The target is ribosome-binding factor A from the Parcubacteria group.

Target sequence: MATEKKKLRLAEEIAREAARFLEMESNRNSLITVTGVTLSEKNSRATILLSVLPESEEEKAVAFANRRAGGFRKFLGQAARMRRLPKITFIIDRGEKNRQRIEELSHTQ

Starting nanobody, numbered sequentially along its chain: DVQLQESGGGLVQAGGSLRLSCAASGSISSFINVGWWRQAPGKEREFVARILLGGRIELADSVKGRFTISIDSAENTLALQMNRLKPEDTAVYYCFARSVLPYWGQGTQVTVSS

All structures here are computed rather than measured, so read every effect on binding as a prediction.

Problem: In the binder's CDR3, R98 forms a salt bridge with target E23, rests against target L31 and hydrogen-bonds to the backbone of target I32. Does R98→N leave affinity intact?

Solution: No, predicted affinity drops, and no reliable bound pose emerges. Asparagine is neutral and probably too short to replace these interactions.

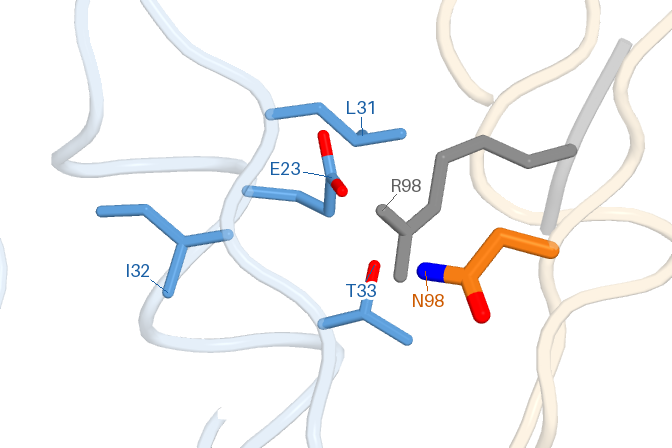
R98→N near target E23, L31, I32 and T33, with the old side chain gray, the new one orange and target residues blue. Only one of the repeated predictions is pictured each time, with dashes for its possible hydrogen bonds; the text counts only contacts that most of the models share.

Problem: Nearby in CDR3, F96 lies against target L31. Is F96→W bad news for binding?

Solution: Yes, binding is predicted to weaken. The mutant's placement is uncertain, perhaps because the larger ring crowds target L31.

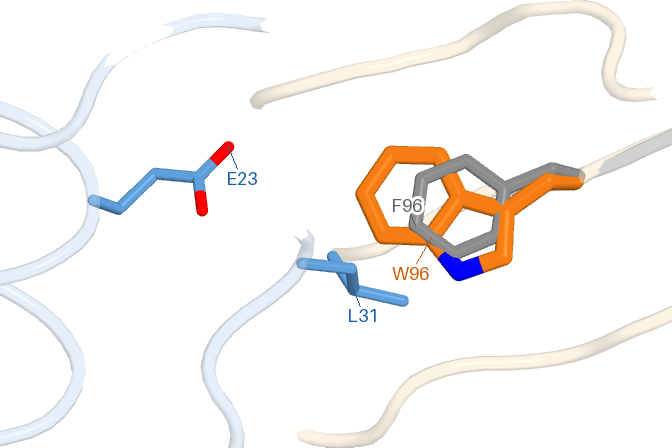
F96→W overlaid on the parent's pose, beside target E23 and L31.

Problem: Binder S30, in CDR1, has no lasting target contact, while F96 meets target L31. Does S30→K + F96→L lose affinity?

Solution: No, it gains predicted affinity and becomes the parent sequence. K30 finds no steady partner, and L96 still meets target L31. Binder P102 now reaches that leucine too, and the backbone of binder L59 bonds to target R28, although binder W37 leaves target L53. Leucine may fit more comfortably, but neither mutation is tested alone.

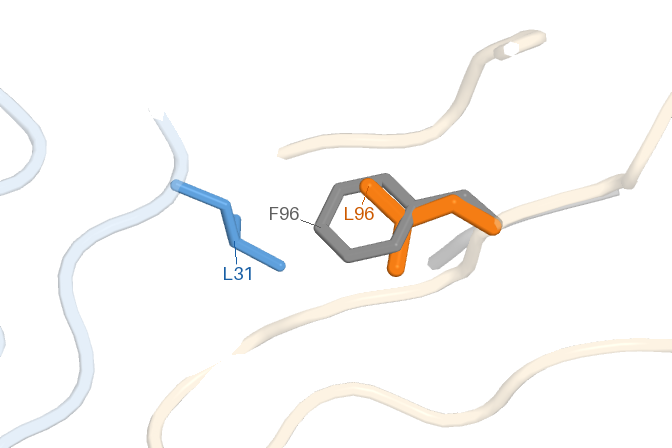
F96→L beside target L31.

Problem: In CDR2, R50 pairs with target E23 and leans on target R28, while L52 grazes that E23. In CDR3, P102 touches target L31. Does affinity survive R50→K + L52→R + P102→T intact?

Solution: No, computed affinity falls. With no dependable pose, the contacts cannot tell us which mutation is responsible.

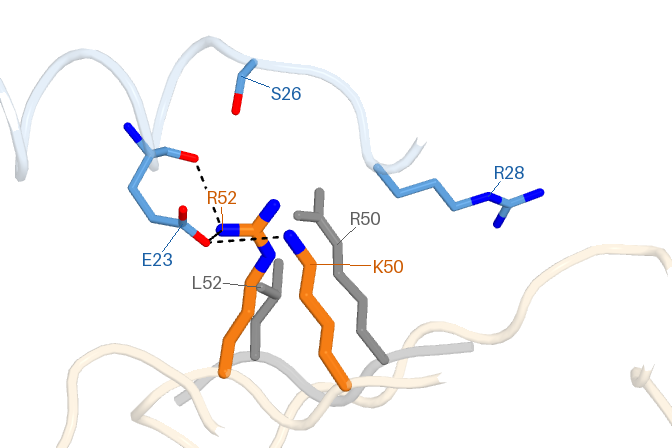
R50→K and L52→R near target E23, S26 and R28.

Problem: CDR2's E58 sits against target R28. May I ask whether E58→I is bad news?

Solution: Yes, predicted binding is far weaker, with no convincing pose. An acidic side chain presumably suits the neighboring arginine better than a branched hydrocarbon does.

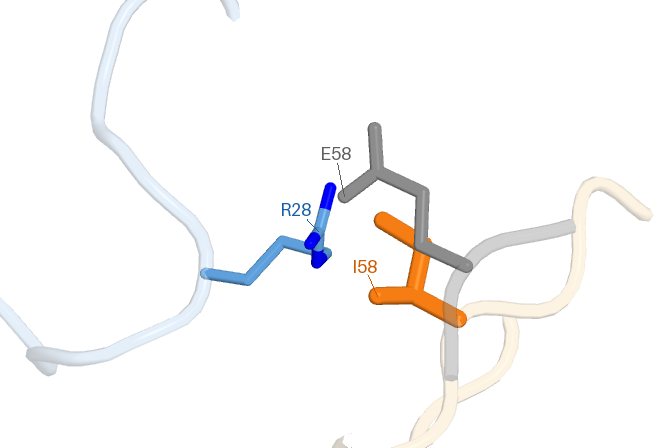
E58→I beside target R28.

Problem: Binder R98 still engages target E23, L31 and the I32 backbone. Does the R98→I mutant lose affinity?

Solution: Yes, the predicted loss is large, and the complex is poorly defined. Isoleucine can offer neither the salt bridge nor the side-chain hydrogen bond, which likely explains it.

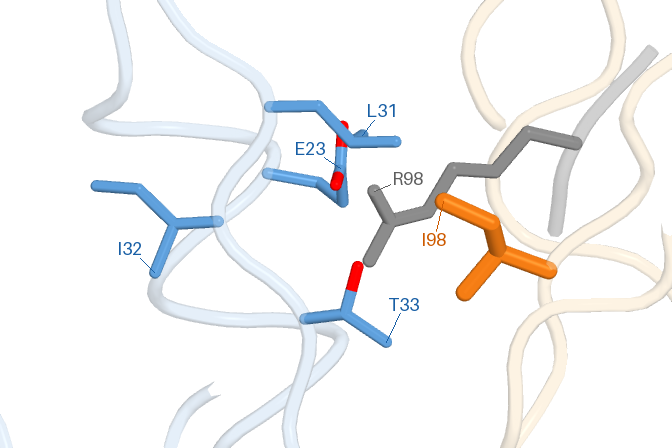
R98→I near target E23, L31, I32 and T33.

Problem: CDR1's N33 hydrogen-bonds to target E23, the backbone of CDR2's L59 bonds to target R28, and binder P102 meets target L31. Does N33→D + L59→I + P102→V leave affinity intact?

Solution: No, modelled affinity drops sharply, and the binder cannot be placed reliably. Aspartate may repel target E23, though the other mutations could contribute.

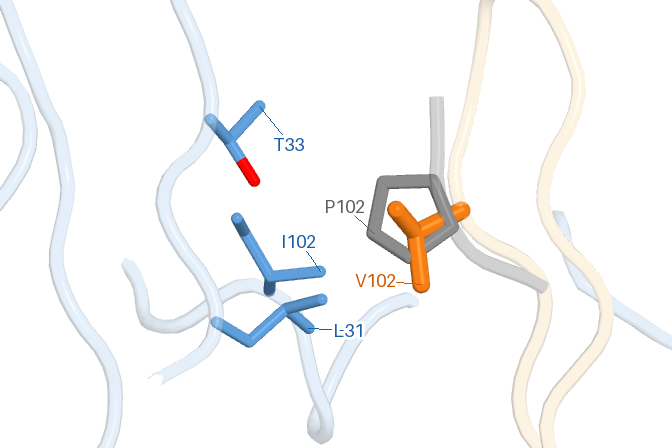
P102→V overlaid on the parent's pose, near target L31, T33 and I102.

Problem: Binder R98 holds target E23, L31 and I32, while its loop neighbor L101 brushes target T33. Is R98→T + L101→I bad news?

Solution: Yes, binding is expected to be much weaker, and no clear pose appears. Losing the long, positive side chain is a plausible cause, given the single mutants at 98.

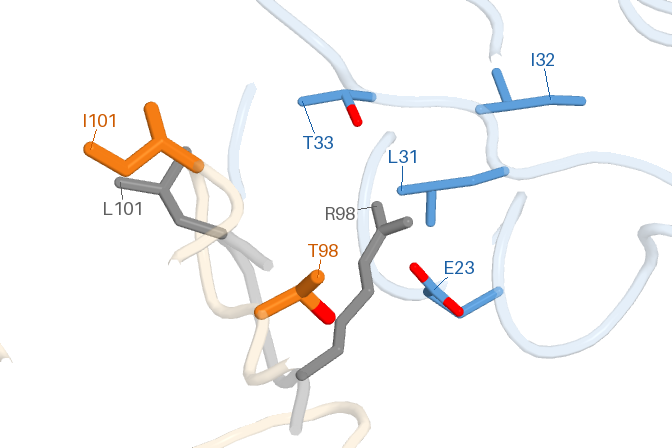
R98→T and L101→I near target E23, L31, I32 and T33.

Problem: Binder E58 contacts target R28, and binder P102 contacts target L31. Does E58→I + P102→K cost affinity?

Solution: Yes, a great deal in the prediction, which gives no trustworthy pose. E58→I is already damaging alone, so we learn little about the lysine.

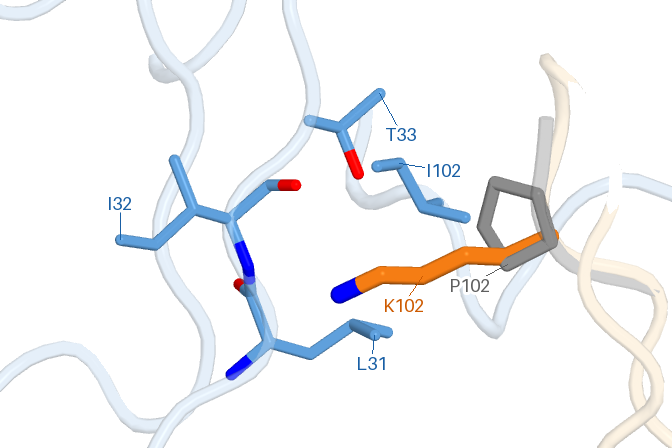
P102→K overlaid on the parent's pose, near target L31, I32, T33 and I102.

Problem: Consider binder R98 again, with its links to target E23, L31 and I32. Does R98→G preserve affinity?

Solution: No, predicted affinity falls steeply, and the binding geometry is unresolved. Glycine removes the side chain altogether and may also loosen CDR3.

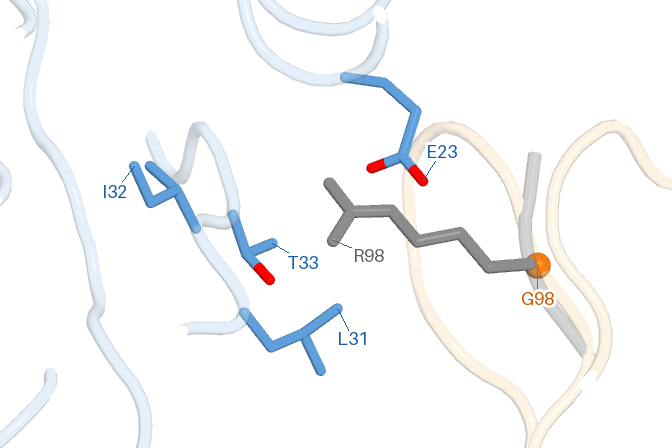
R98→G overlaid on the parent's pose, near target E23, L31, I32 and T33.

Problem: Binder R50 and R98 both form salt bridges with target E23, and binder P102 adjoins target L31. Would you call R50→N + R98→N + P102→F bad news?

Solution: Yes, computed binding is far worse, without a credible pose. Stripping positive charge from around target E23 probably hurts, although the individual effects are entangled.

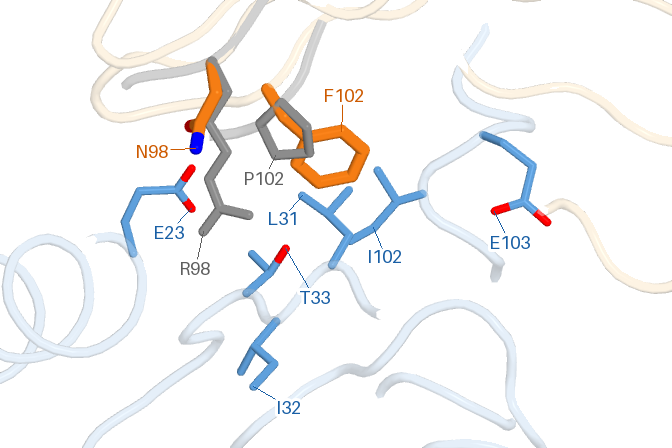
P102→F and R98→N overlaid on the parent's pose, near target residues including E23, L31, T33 and I102.

Problem: Binder N33 bonds to target E23, binder R98 engages target E23, L31 and I32, and CDR3's V100 only skims target A19. Does N33→T + R98→K + V100→I lose affinity?

Solution: No, it makes a large predicted gain and becomes the parent sequence. T33 keeps the hydrogen bond, K98 retains arginine's interactions while also nestling against target E23 and T33, and I100 lies against target R16 and A19. Binder R56 gains a bond to the backbone of target M24, while binder R45 and R50 ease away from target L53 and R28, respectively. Keeping the charge while improving the packing may explain the gain, but no mutation can claim it alone.

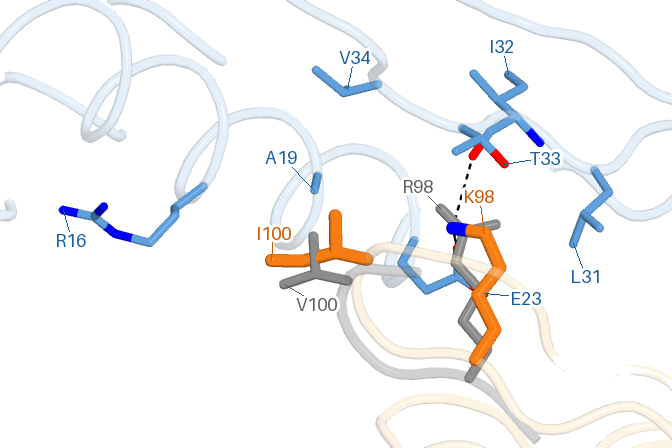
R98→K and V100→I near target residues including R16, A19, E23, L31 and T33.

Problem: Binder R50 now only grazes target E23, S26 and R28, whereas binder K98 bonds to target E23 and I32. Does R50→S + K98→Y leave affinity intact?

Solution: No, predicted affinity plunges, and the pose becomes uncertain. Tyrosine's bulk and lack of charge are likely culprits, with serine's share unknown.

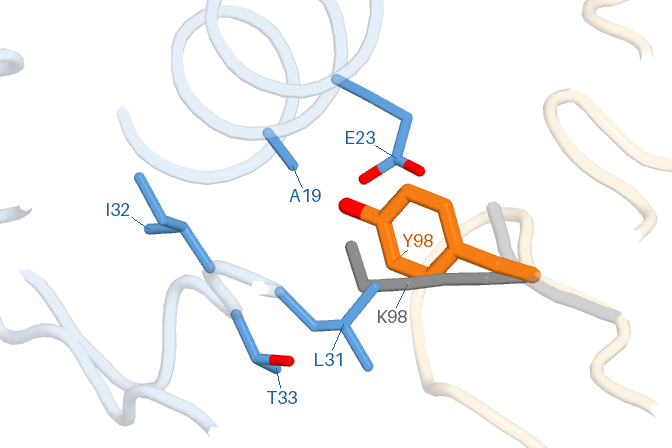
K98→Y overlaid on the parent's pose, near target A19, E23, L31, I32 and T33.

Problem: Besides its salt bridge and hydrogen bond, binder K98 presses against target E23, L31 and T33. Is K98→M bad news?

Solution: Yes, modelled binding is much weaker. Methionine still touches target E23 and T33, but the salt bridge, the bond to target I32 and the contact with target L31 disappear. Because methionine resembles lysine in shape, we can infer that the charged tip matters.

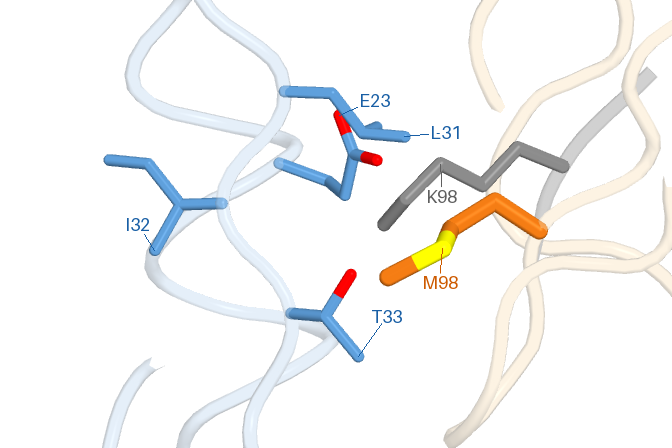
K98→M near target E23, L31, I32 and T33.

Problem: Binder T33 touches and hydrogen-bonds to target E23. Does the reversion T33→N lose affinity?

Solution: No, predicted affinity rises, and this becomes the parent sequence. N33 makes the same kinds of contact, while binder I32 gains target M24 and binder R50 regains target R28. Asparagine may seat the loops better. This suggests that the earlier triple mutant owes its gain to R98→K, V100→I or both.

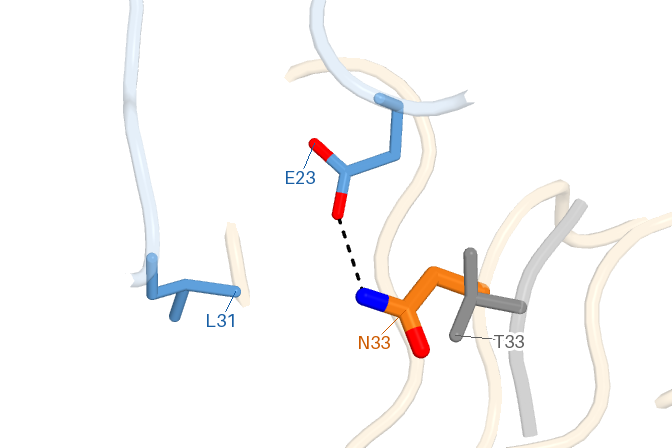
T33→N near target E23 and L31.

Problem: CDR2's L53 brushes target M24, binder L96 meets target L31, and binder K98 bonds to target E23 and I32. Does affinity hold up under L53→Y + L96→F + K98→S?

Solution: No, it is predicted to fall a long way, with no settled pose. A short, neutral residue at 98 could account for that, though it is not isolated here.

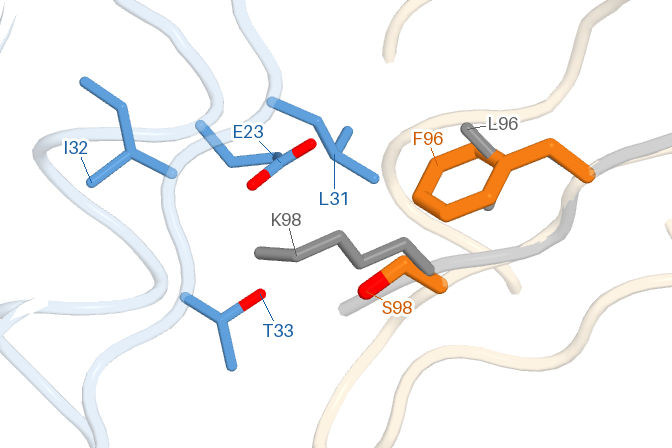
K98→S and L96→F overlaid on the parent's pose, near target E23, L31, I32 and T33.

Problem: Binder I100 rests on R16 and A19 in a target helix. May I ask whether I100→D is bad news?

Solution: No, neither good nor bad: predicted binding is about the same, and the parent sequence keeps I100. Aspartate makes only glancing contact with target R16, A19 and T33. Either the packing here contributes little, or attraction to that arginine offsets its loss.

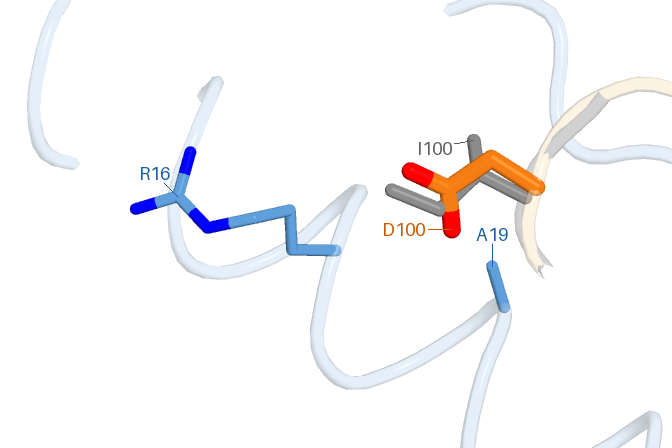
I100→D near target R16 and A19.

Problem: CDR1's I32 lies across target R20, E23 and M24, and binder L96 meets target L31. Does I32→L + L96→V lose affinity?

Solution: Yes, the computed loss is large. L32 lets go of target M24, and V96 has no steady contact. Binder P102 picks up target L31, but binder R50, K98 and I100 lose packing against target R28, E23 and A19, respectively. Valine may be too short and leucine differently shaped enough to shift the interface, though we cannot separate their effects.

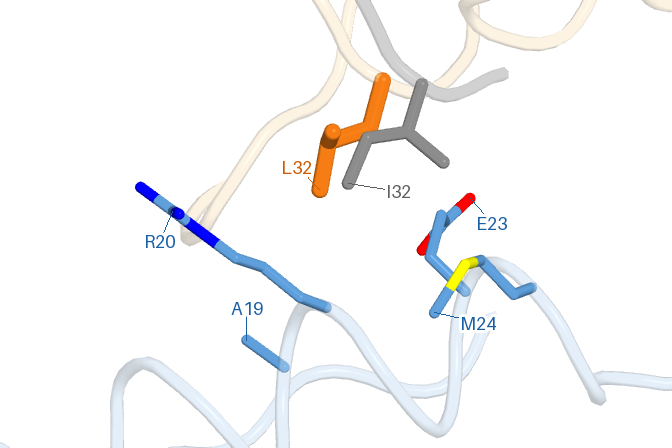
I32→L near target A19, R20, E23 and M24.

Problem: In CDR2, L52 skims target E23 and M24, and R56 bonds to that methionine's backbone. Binder L101 brushes target T33. Does L52→W + R56→T + L101→M leave affinity intact?

Solution: No, predicted affinity drops greatly. W52 settles against target E23, and binder M101 and P102 against target T33, but T56 has no stable partner. Binder K98 also loses its bond to target I32, and binder I32 and N33 lose packing against target M24 and E23, respectively. The new contacts seem to come at the expense of more useful ones.

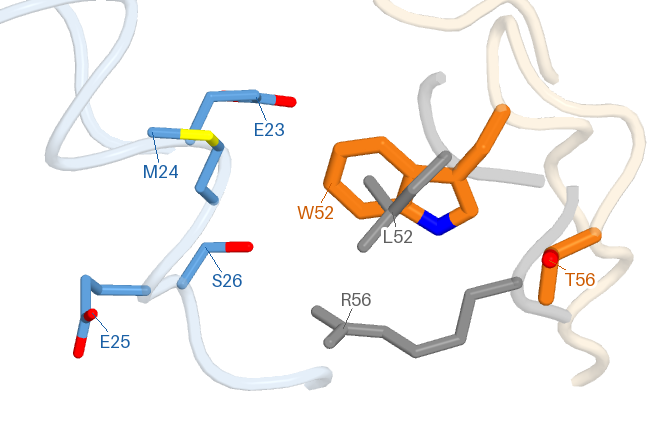
L52→W and R56→T near target E23, M24, E25 and S26.

The best design overall carries S30→K + F96→L + R98→K + V100→I, with N33 restored. Its interface is modelled with confidence, and it is predicted to bind far better than the starting nanobody.

Final sequence: DVQLQESGGGLVQAGGSLRLSCAASGSISKFINVGWWRQAPGKEREFVARILLGGRIELADSVKGRFTISIDSAENTLALQMNRLKPEDTAVYYCLAKSILPYWGQGTQVTVSS

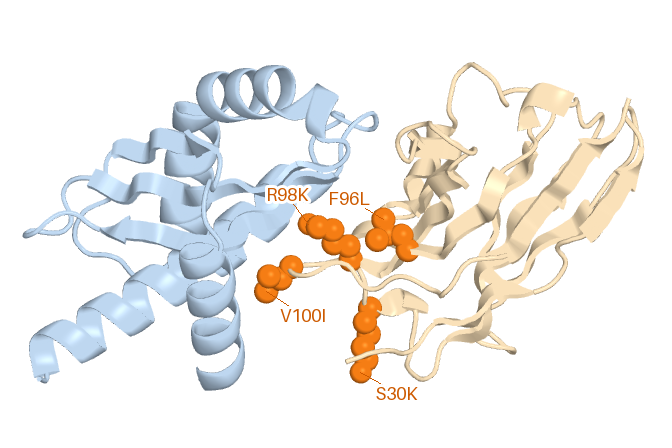
The final complex, with the target pale blue, the binder pale orange and side chains that differ from the start as orange spheres.

What, then, does this target want? Above all, the predictions favor a long, positive side chain at binder position 98, able to pair with target E23 and bond to the backbone of target I32. The best design uses lysine, with asparagine, preferred over threonine, at binder position 33 bonding to the same glutamate.

They also favor well-fitted hydrophobic contacts. Binder L96 and framework W37 and W104 gather around target L31, while binder I32 covers the target helix at R20, E23 and M24. Binder position 100 is more forgiving, accepting isoleucine or aspartate.

Along the target loop, R28 meets binder F47, R50 and D61, and glutamate is favored over isoleucine at binder position 58. Binder R50 and R56 bond to the backbone of target E25 and M24, respectively, and framework E44 bonds to target S56.

The predictions argue against neutral residues at binder position 98, tryptophan at 96 and isoleucine at 58. More tentatively, since these appear only in combinations, avoid aspartate at 33, leucine at 32, valine at 96, and extra bulk that comes at the cost of existing hydrogen bonds.